A phenylalanine on a helix, with aliphatic side chains and arginines for neighbours and a proline-containing loop nearby, marked the site on the target, a PD-(D/E)XK endonuclease-like domain-containing protein from a Thermoprotei archaeon. All structures and binding changes described here were computed, not measured.

Target sequence: MSRRKRRRENSLTSIEIRKILELFQYARYARLRYREKKAFHVTELARSITSPRSHGRANGAEVGRKAHSEIWSLDPYVVLQEDEVALPFPLAAEVRVEDREYIVYGVPDLIKFVRSTPVEVYEFKSYSIADKYSITQTQIYAWLCHKCFNSYPKAFLVLGWNGRKYSRKIEVKYDIKEVEEELKKAVMKILGC

Starting minibinder, 63 residues: RNPFMIDKVKQFIKLLAKALKKANSEDDKKLVRELFDLLLEVYGLSPEEVKELKKVFDDILNS

Here is the predicted structure of the unmutated complex.
Amino acid sequence: MSRRKRRRENSLTSIEIRKILELFQYARYARLRYREKKAFHVTELARSITSPRSHGRANGAEVGRKAHSEIWSLDPYVVLQEDEVALPFPLAAEVRVEDREYIVYGVPDLIKFVRSTPVEVYEFKSYSIADKYSITQTQIYAWLCHKCFNSYPKAFLVLGWNGRKYSRKIEVKYDIKEVEEELKKAVMKILGC
Amino acid sequence: RNPFMIDKVKQFIKLLAKALKKANSEDDKKLVRELFDLLLEVYGLSPEEVKELKKVFDDILNS
């Protein structure tokens, strides 16, 4: 058998390490800039895009911000070949709004990499119904993968996730230009423009 | 608290430890150590999780 255990072939090069370090440094920087209203988290942007009101935060119930997702893990049905790695991976990238740059940042639940290129990106939800918020959130994570890696990963929304299995896995289609335009609108709305 | 996420982060840390052991230059070793420290910061880990992951890293380096 010519196949070898990952130990022999799964080694990061210094170029890959340098790239990852730069990405993580920028994601950390974005989190620091959040308090200055210079960076916005994917979840608040997705909420802004999909909220029916500017007061959106008063949607009756507080966002069910964790009651159901408190216990989550990656579905074992994310199948990996030997040259693939799947990780939660912090990302941040810029969007320009009226000659000013703002940072969009977040941590996709999972990115599947083939030789340092994202090929799939995943969002997991404990509830079973695909809503516009979770679809939009997934699309923004694909946009981040594109901005950070110049890639067009397949984007998946995994629903009914209970820590071991899921009810549905939906491929989410996206267009980079459309996502970016929605992000610009969301930033302006959050800033009160 | 999410054992699956911690398991994936442990796999990442194992890759970093391998890279550190293979590093041929002090610059490369510094890059790996910087990435390891930053990784522990950006995932929002508890102090207990950080301690556990540091032990995983050290155990591989000393094996």

Each variant was made from the incumbent, the best design up to that point, and all mutations were in the binder.

The bottom line on Gln11 to Met with Tyr43 to His was poorer predicted binding. Tyr43, on binder helix 2, had rested against target Phe24, Pro88 and Pro90 and hydrogen-bonded to the Pro88 backbone, whereas histidine only grazed the target. Met11, on helix 1, found target Leu74, and the pose shifted. Losing the tyrosine's hold was the likelier cause, though neither mutation was tested alone.

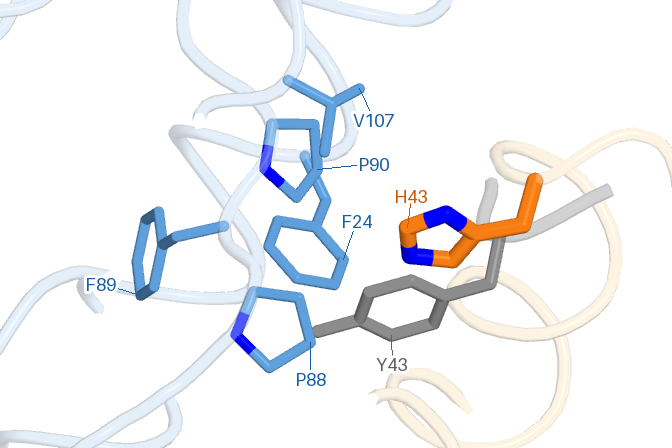
Tyr43 to His, with the old side chain gray, the new one orange, and target Phe24, Pro88, Phe89, Pro90 and Val107 blue. Here and below, any dashes link polar atoms that lie close in one sampled model; the text counts only contacts that most of the models share.

The Val32 to Ile variant was predicted to engage the target about as strongly as the incumbent did. The longer helix 2 side chain firmed up a marginal contact with target Ile17, but losses elsewhere, including binder Phe12 against target Phe24, may have offset this.

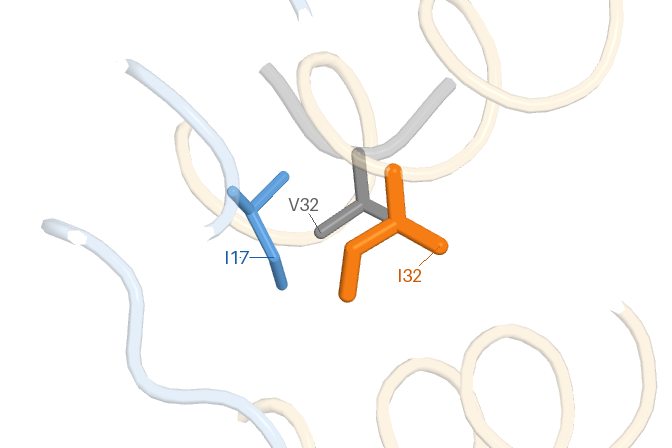
Val32 to Ile beside target Ile17.

The modelled complex with the Met5 to Gly variant held less tightly than the incumbent's. Methionine had lain against target Trp72, while glycine made no lasting contact and may also have loosened the start of helix 1.

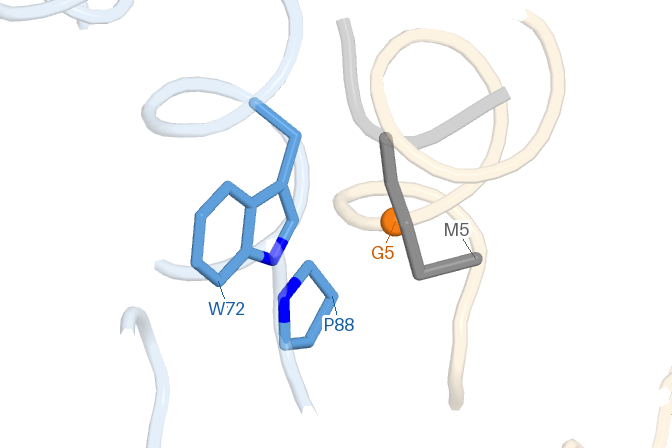
Met5 to Gly with target Trp72 and Pro88.

Given Glu34 to Val and Val42 to Asp, the model expected diminished binding. On helix 2, Glu34 had touched target Leu21, and Val42 had sat against target Phe24 and Pro90. A carboxylate would plausibly be unwelcome in that hydrophobic spot, but the variant could not be placed reliably, so no new contacts could confirm this.

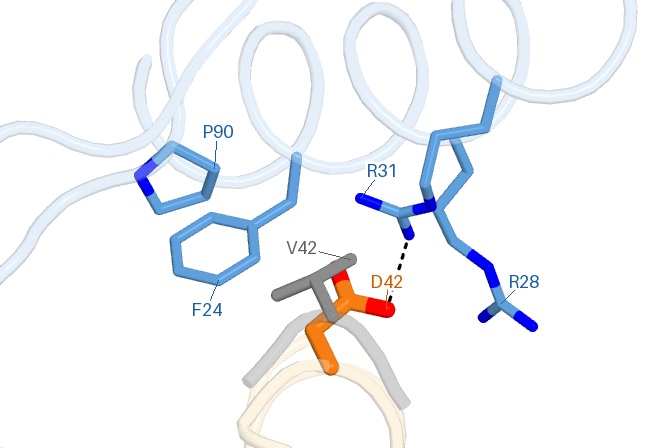
Val42 to Asp with target Phe24, Arg28, Arg31 and Pro90.

Under Ala19 to Thr, the predicted interface became stronger. Alanine, on helix 1, had scarcely reached target Leu12 and Ile17. Threonine settled against both and hydrogen-bonded to the Leu12 backbone, its methyl and hydroxyl apparently suiting a nonpolar patch beside exposed main chain. Binder Asp28 also gained a hydrogen bond to target Ser14. This variant replaced the starting design as the incumbent.

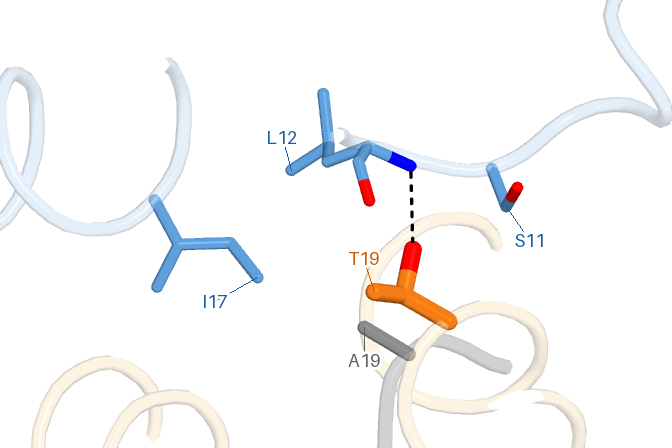
Ala19 to Thr with target Ser11, Leu12 and Ile17.

The binder with Lys22 to Met and Glu41 to Phe was, by prediction, a hit comparable to the incumbent. Met22, on helix 1, made firmer contact with target Ser11 than lysine had. Phe41, on helix 2, stayed against target Arg28 but gave up the glutamate's salt bridge. Gain and loss may have cancelled, and neither mutation was kept.

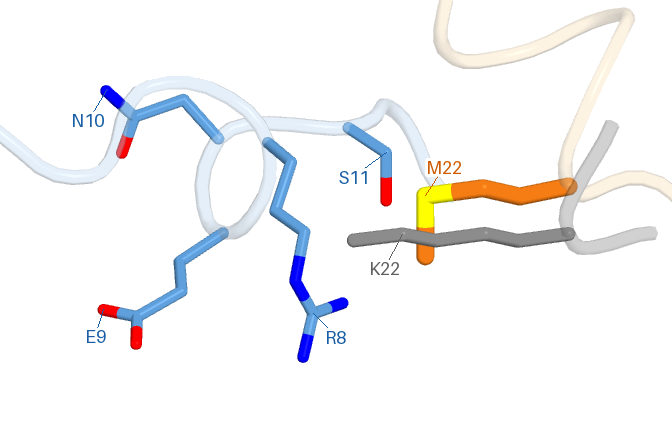
Lys22 to Met near target Arg8, Glu9, Asn10 and Ser11.

For Lys22 to Gln with Val42 to Leu, the verdict was improved predicted binding. Glutamine turned the lysine's glancing contact with target Ser11 into a hydrogen bond. Leucine kept valine's contacts with target Phe24 and Pro90 and its backbone hydrogen bond to Arg31, and also nestled against Ala27, Arg28 and Arg31, seemingly filling the space between the target's helix and loop. Either mutation could have been responsible, and both were carried forward.

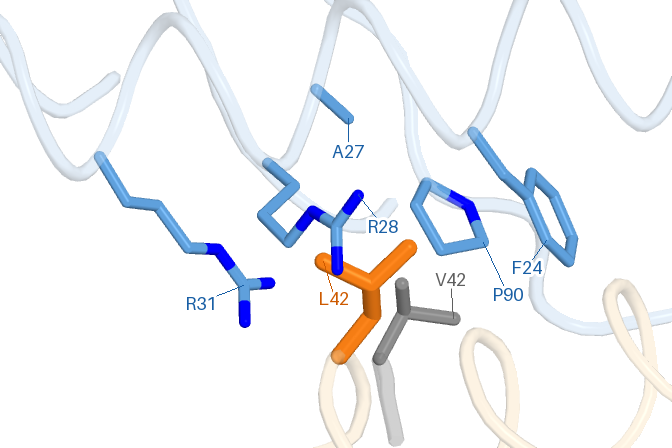
Val42 to Leu among target Phe24, Ala27, Arg28, Arg31 and Pro90.

The variant with Lys8 to Glu and Leu38 to Tyr engaged the target far less strongly in the model than the incumbent did. The charge reversal on helix 1 traded target Pro88 for Ala86 and a hydrogen bond to Tyr77, while Tyr38 added target Leu21 to the leucine's helix 2 contacts. The pose shifted, and binder Phe12 lost target Phe24 and Phe89. That displacement, whichever mutation caused it, probably outweighed the new contacts.

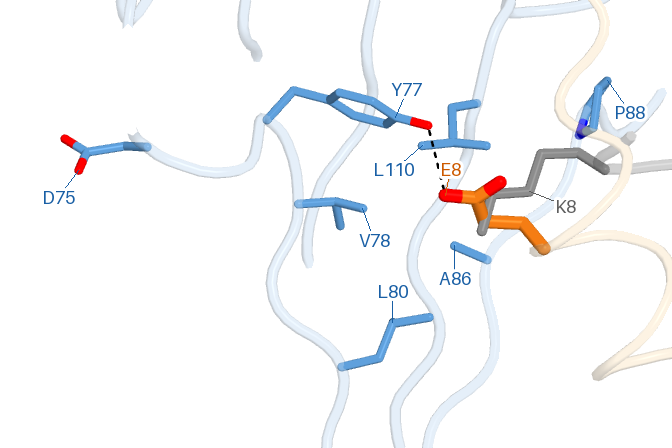
Lys8 to Glu with target Tyr77, Ala86, Pro88 and Leu110.

The complex with the Phe12 to Tyr variant was computed to be far less tight than the incumbent's. This helix 1 ring had touched target Phe24, Leu87 and Phe89, and tyrosine retained only Leu87. The sole difference was a hydroxyl, suggesting that this hydrophobic cluster lacked either room or a polar partner for it.

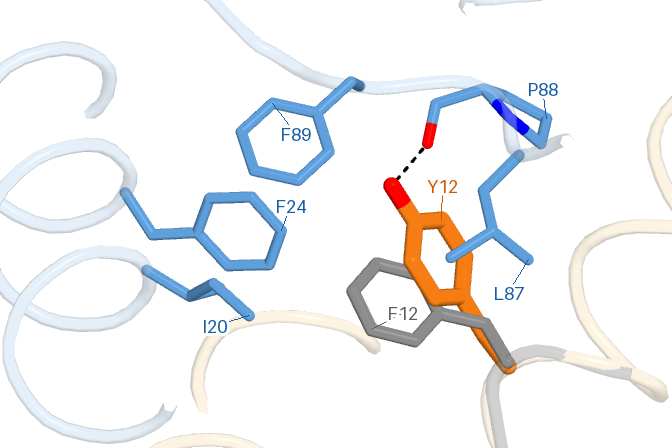
Phe12 to Tyr with target Ile20, Phe24, Leu87 and Phe89.

With Phe12 to Val and Leu31 to Phe, the model expected greatly diminished binding. Valine likewise kept only target Leu87, presumably being too short to reach the aromatic rings. On helix 2, Phe31 held target Arg18 and Leu21 but lost the leucine's contact with Ile17. Both mutations may have contributed.

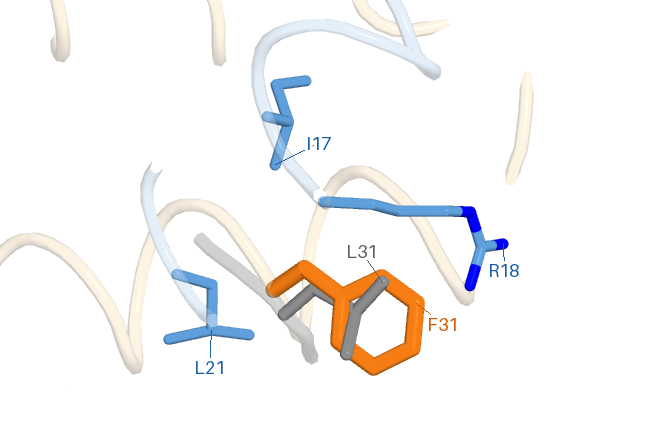
Leu31 to Phe beside target Ile17, Arg18 and Leu21.

Under Asp7 to Glu and Leu35 to Phe, the computed interface became much weaker. Position 7, on helix 1, had no regular partner in either form. Phe35, on helix 2, met target Ile20, Leu21 and Phe24 as leucine had, but binder Phe12 lost target Phe24 and Phe89, and binder Lys8 lost target Pro88. The larger ring may have crowded helix 1 out of position.

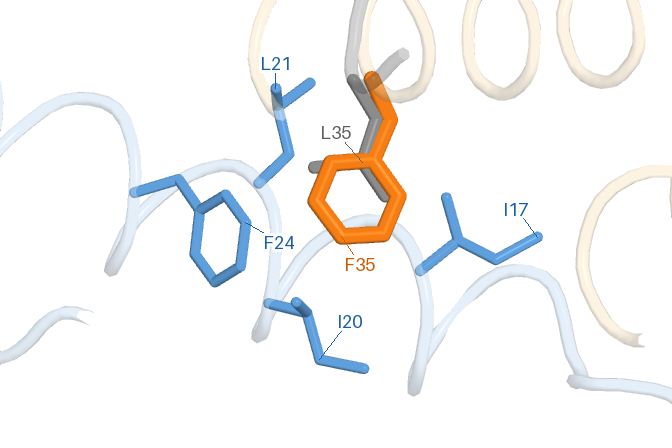
Leu35 to Phe with target Ile17, Ile20, Leu21 and Phe24.

The binder with Val9 to Ile and Leu35 to Ile was a stronger predicted hit than the incumbent. Position 9, on helix 1, only brushed target Pro88 before and after. Ile35 kept target Ile20, Leu21 and Phe24 and added Ile17, although binder Leu39 slipped off Phe24. A better fit from different branching at the same size was a plausible explanation, though not an isolated one. Both mutations entered the incumbent.

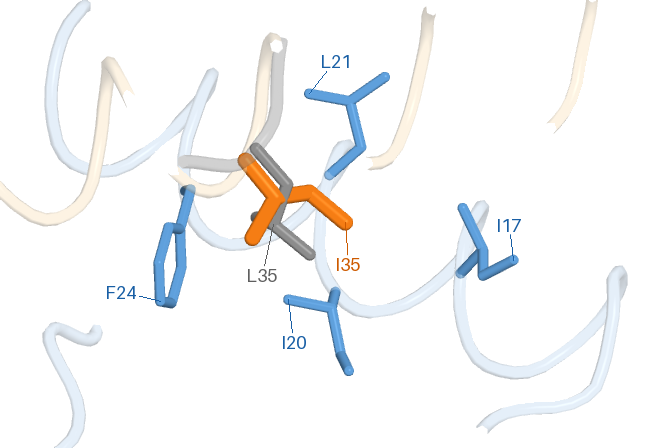
Leu35 to Ile with target Ile17, Ile20, Leu21 and Phe24.

The upshot of Gln22 to Glu with Glu34 to Asp was essentially unaffected predicted binding. Glu22 preserved the hydrogen bond to target Ser11, which seemed to accept a neutral or an acidic partner, and position 34 remained at the fringe near target Leu21. The incumbent stayed.

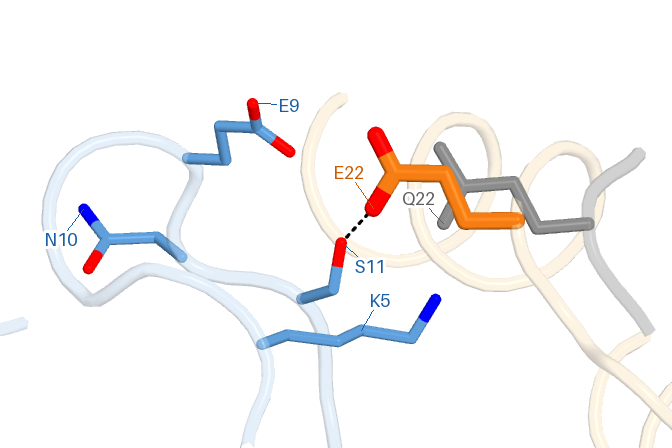
Gln22 to Glu near target Lys5, Glu9, Asn10 and Ser11.

The variant with Asn2 to Glu and Ile35 to Asn was predicted to engage the target far less strongly than the incumbent did. Asn35 left the hydrophobic patch of target Ile17, Ile20, Leu21 and Phe24 and hydrogen-bonded to Gln25, and the bond from binder Gln22 to target Ser11 disappeared. Glu2, in the binder's opening loop, moved against target Phe124 and hydrogen-bonded to Tyr166, apparently too little to repay the lost central packing.

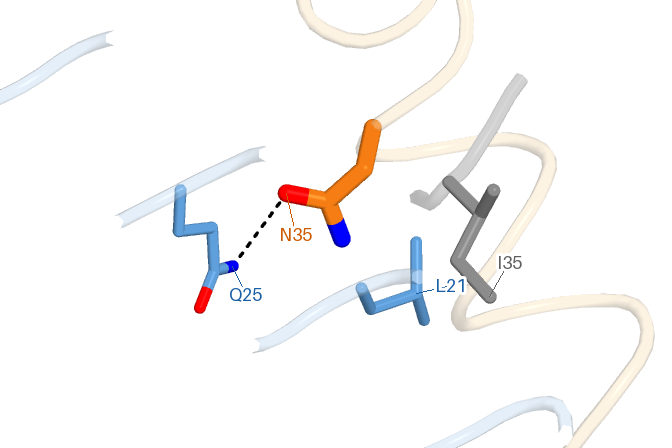
Ile35 to Asn with target Leu21 and Gln25, the old binder laid onto the new pose.

The modelled complex carrying Asn2 to Thr and Met5 to Gln held about as tightly as the incumbent's. Thr2 gave up only faint contacts with target Phe124 and Tyr166. Gln5 exchanged the methionine's contact, by then with target Pro88, for a hydrogen bond to Asp109, perhaps an even trade. Neither was kept.

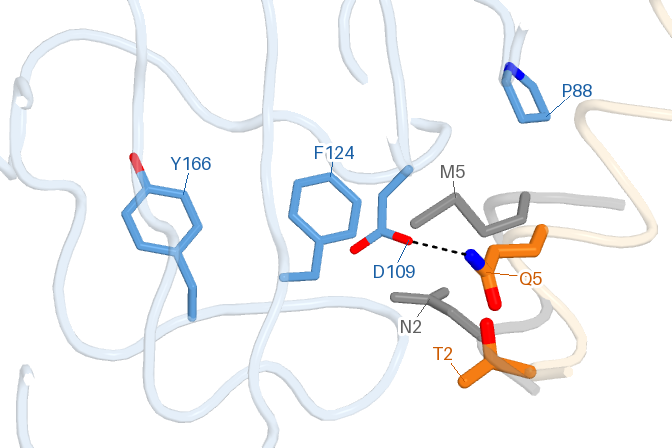
Met5 to Gln and Asn2 to Thr with target Pro88, Asp109, Phe124 and Tyr166.

Given Asp7 to Asn, the model expected roughly unaltered binding. Neither side chain made a persistent contact with the target, which probably explained why removing the charge mattered so little. The incumbent was retained.

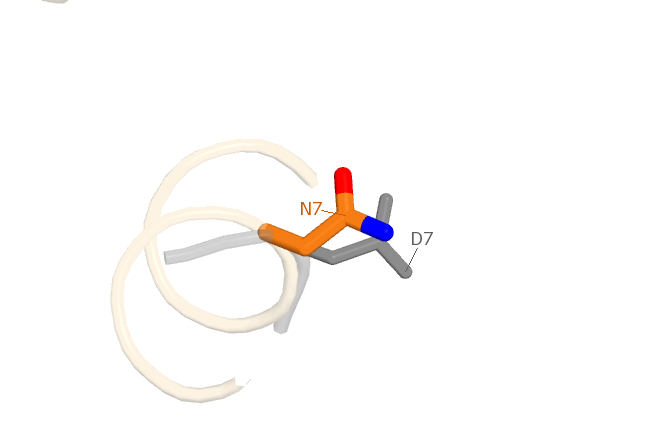
Asp7 to Asn, with no target residue near enough to be drawn.

The best design overall carried Val9 to Ile, Ala19 to Thr, Lys22 to Gln, Leu35 to Ile and Val42 to Leu. It was predicted to bind far better than the start, with a confidently modelled interface.

Final sequence: RNPFMIDKIKQFIKLLAKTLKQANSEDDKKLVREIFDLLLELYGLSPEEVKELKKVFDDILNS

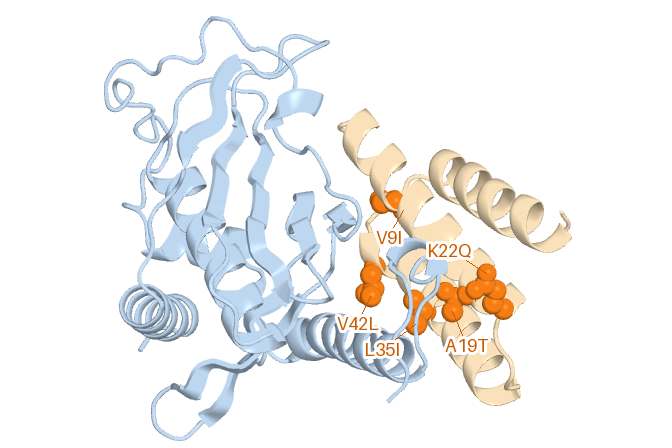
The final complex, with the target pale blue, the binder pale orange and the side chains that differ from the start as orange spheres.

The predictions favored a closely fitted hydrophobic core around target Phe24: phenylalanine at binder position 12, isoleucine at 35 and leucines at 31, 38 and 42, with Tyr43 holding the target's Pro88 loop. At the rim, they favored threonine at binder position 19 for the target's Leu12 backbone and, less certainly, a hydrogen-bonding side chain at 22 for target Ser11. Binder Asp28 and Glu41 paired with target Arg18 and Arg28, though the latter salt bridge appeared negotiable, and binder position 7 tolerated losing its charge.

They disfavored tyrosine at binder position 12 and glycine at 5. On the weaker evidence of paired mutations, they also argued against valine at 12, polar or charged residues at 35 and 42, aromatic bulk at 31, 35 and 38, glutamate at 8 and histidine at 43. New hydrogen bonds at the edge did not rescue predicted binding when the packing around target Phe24 gave way.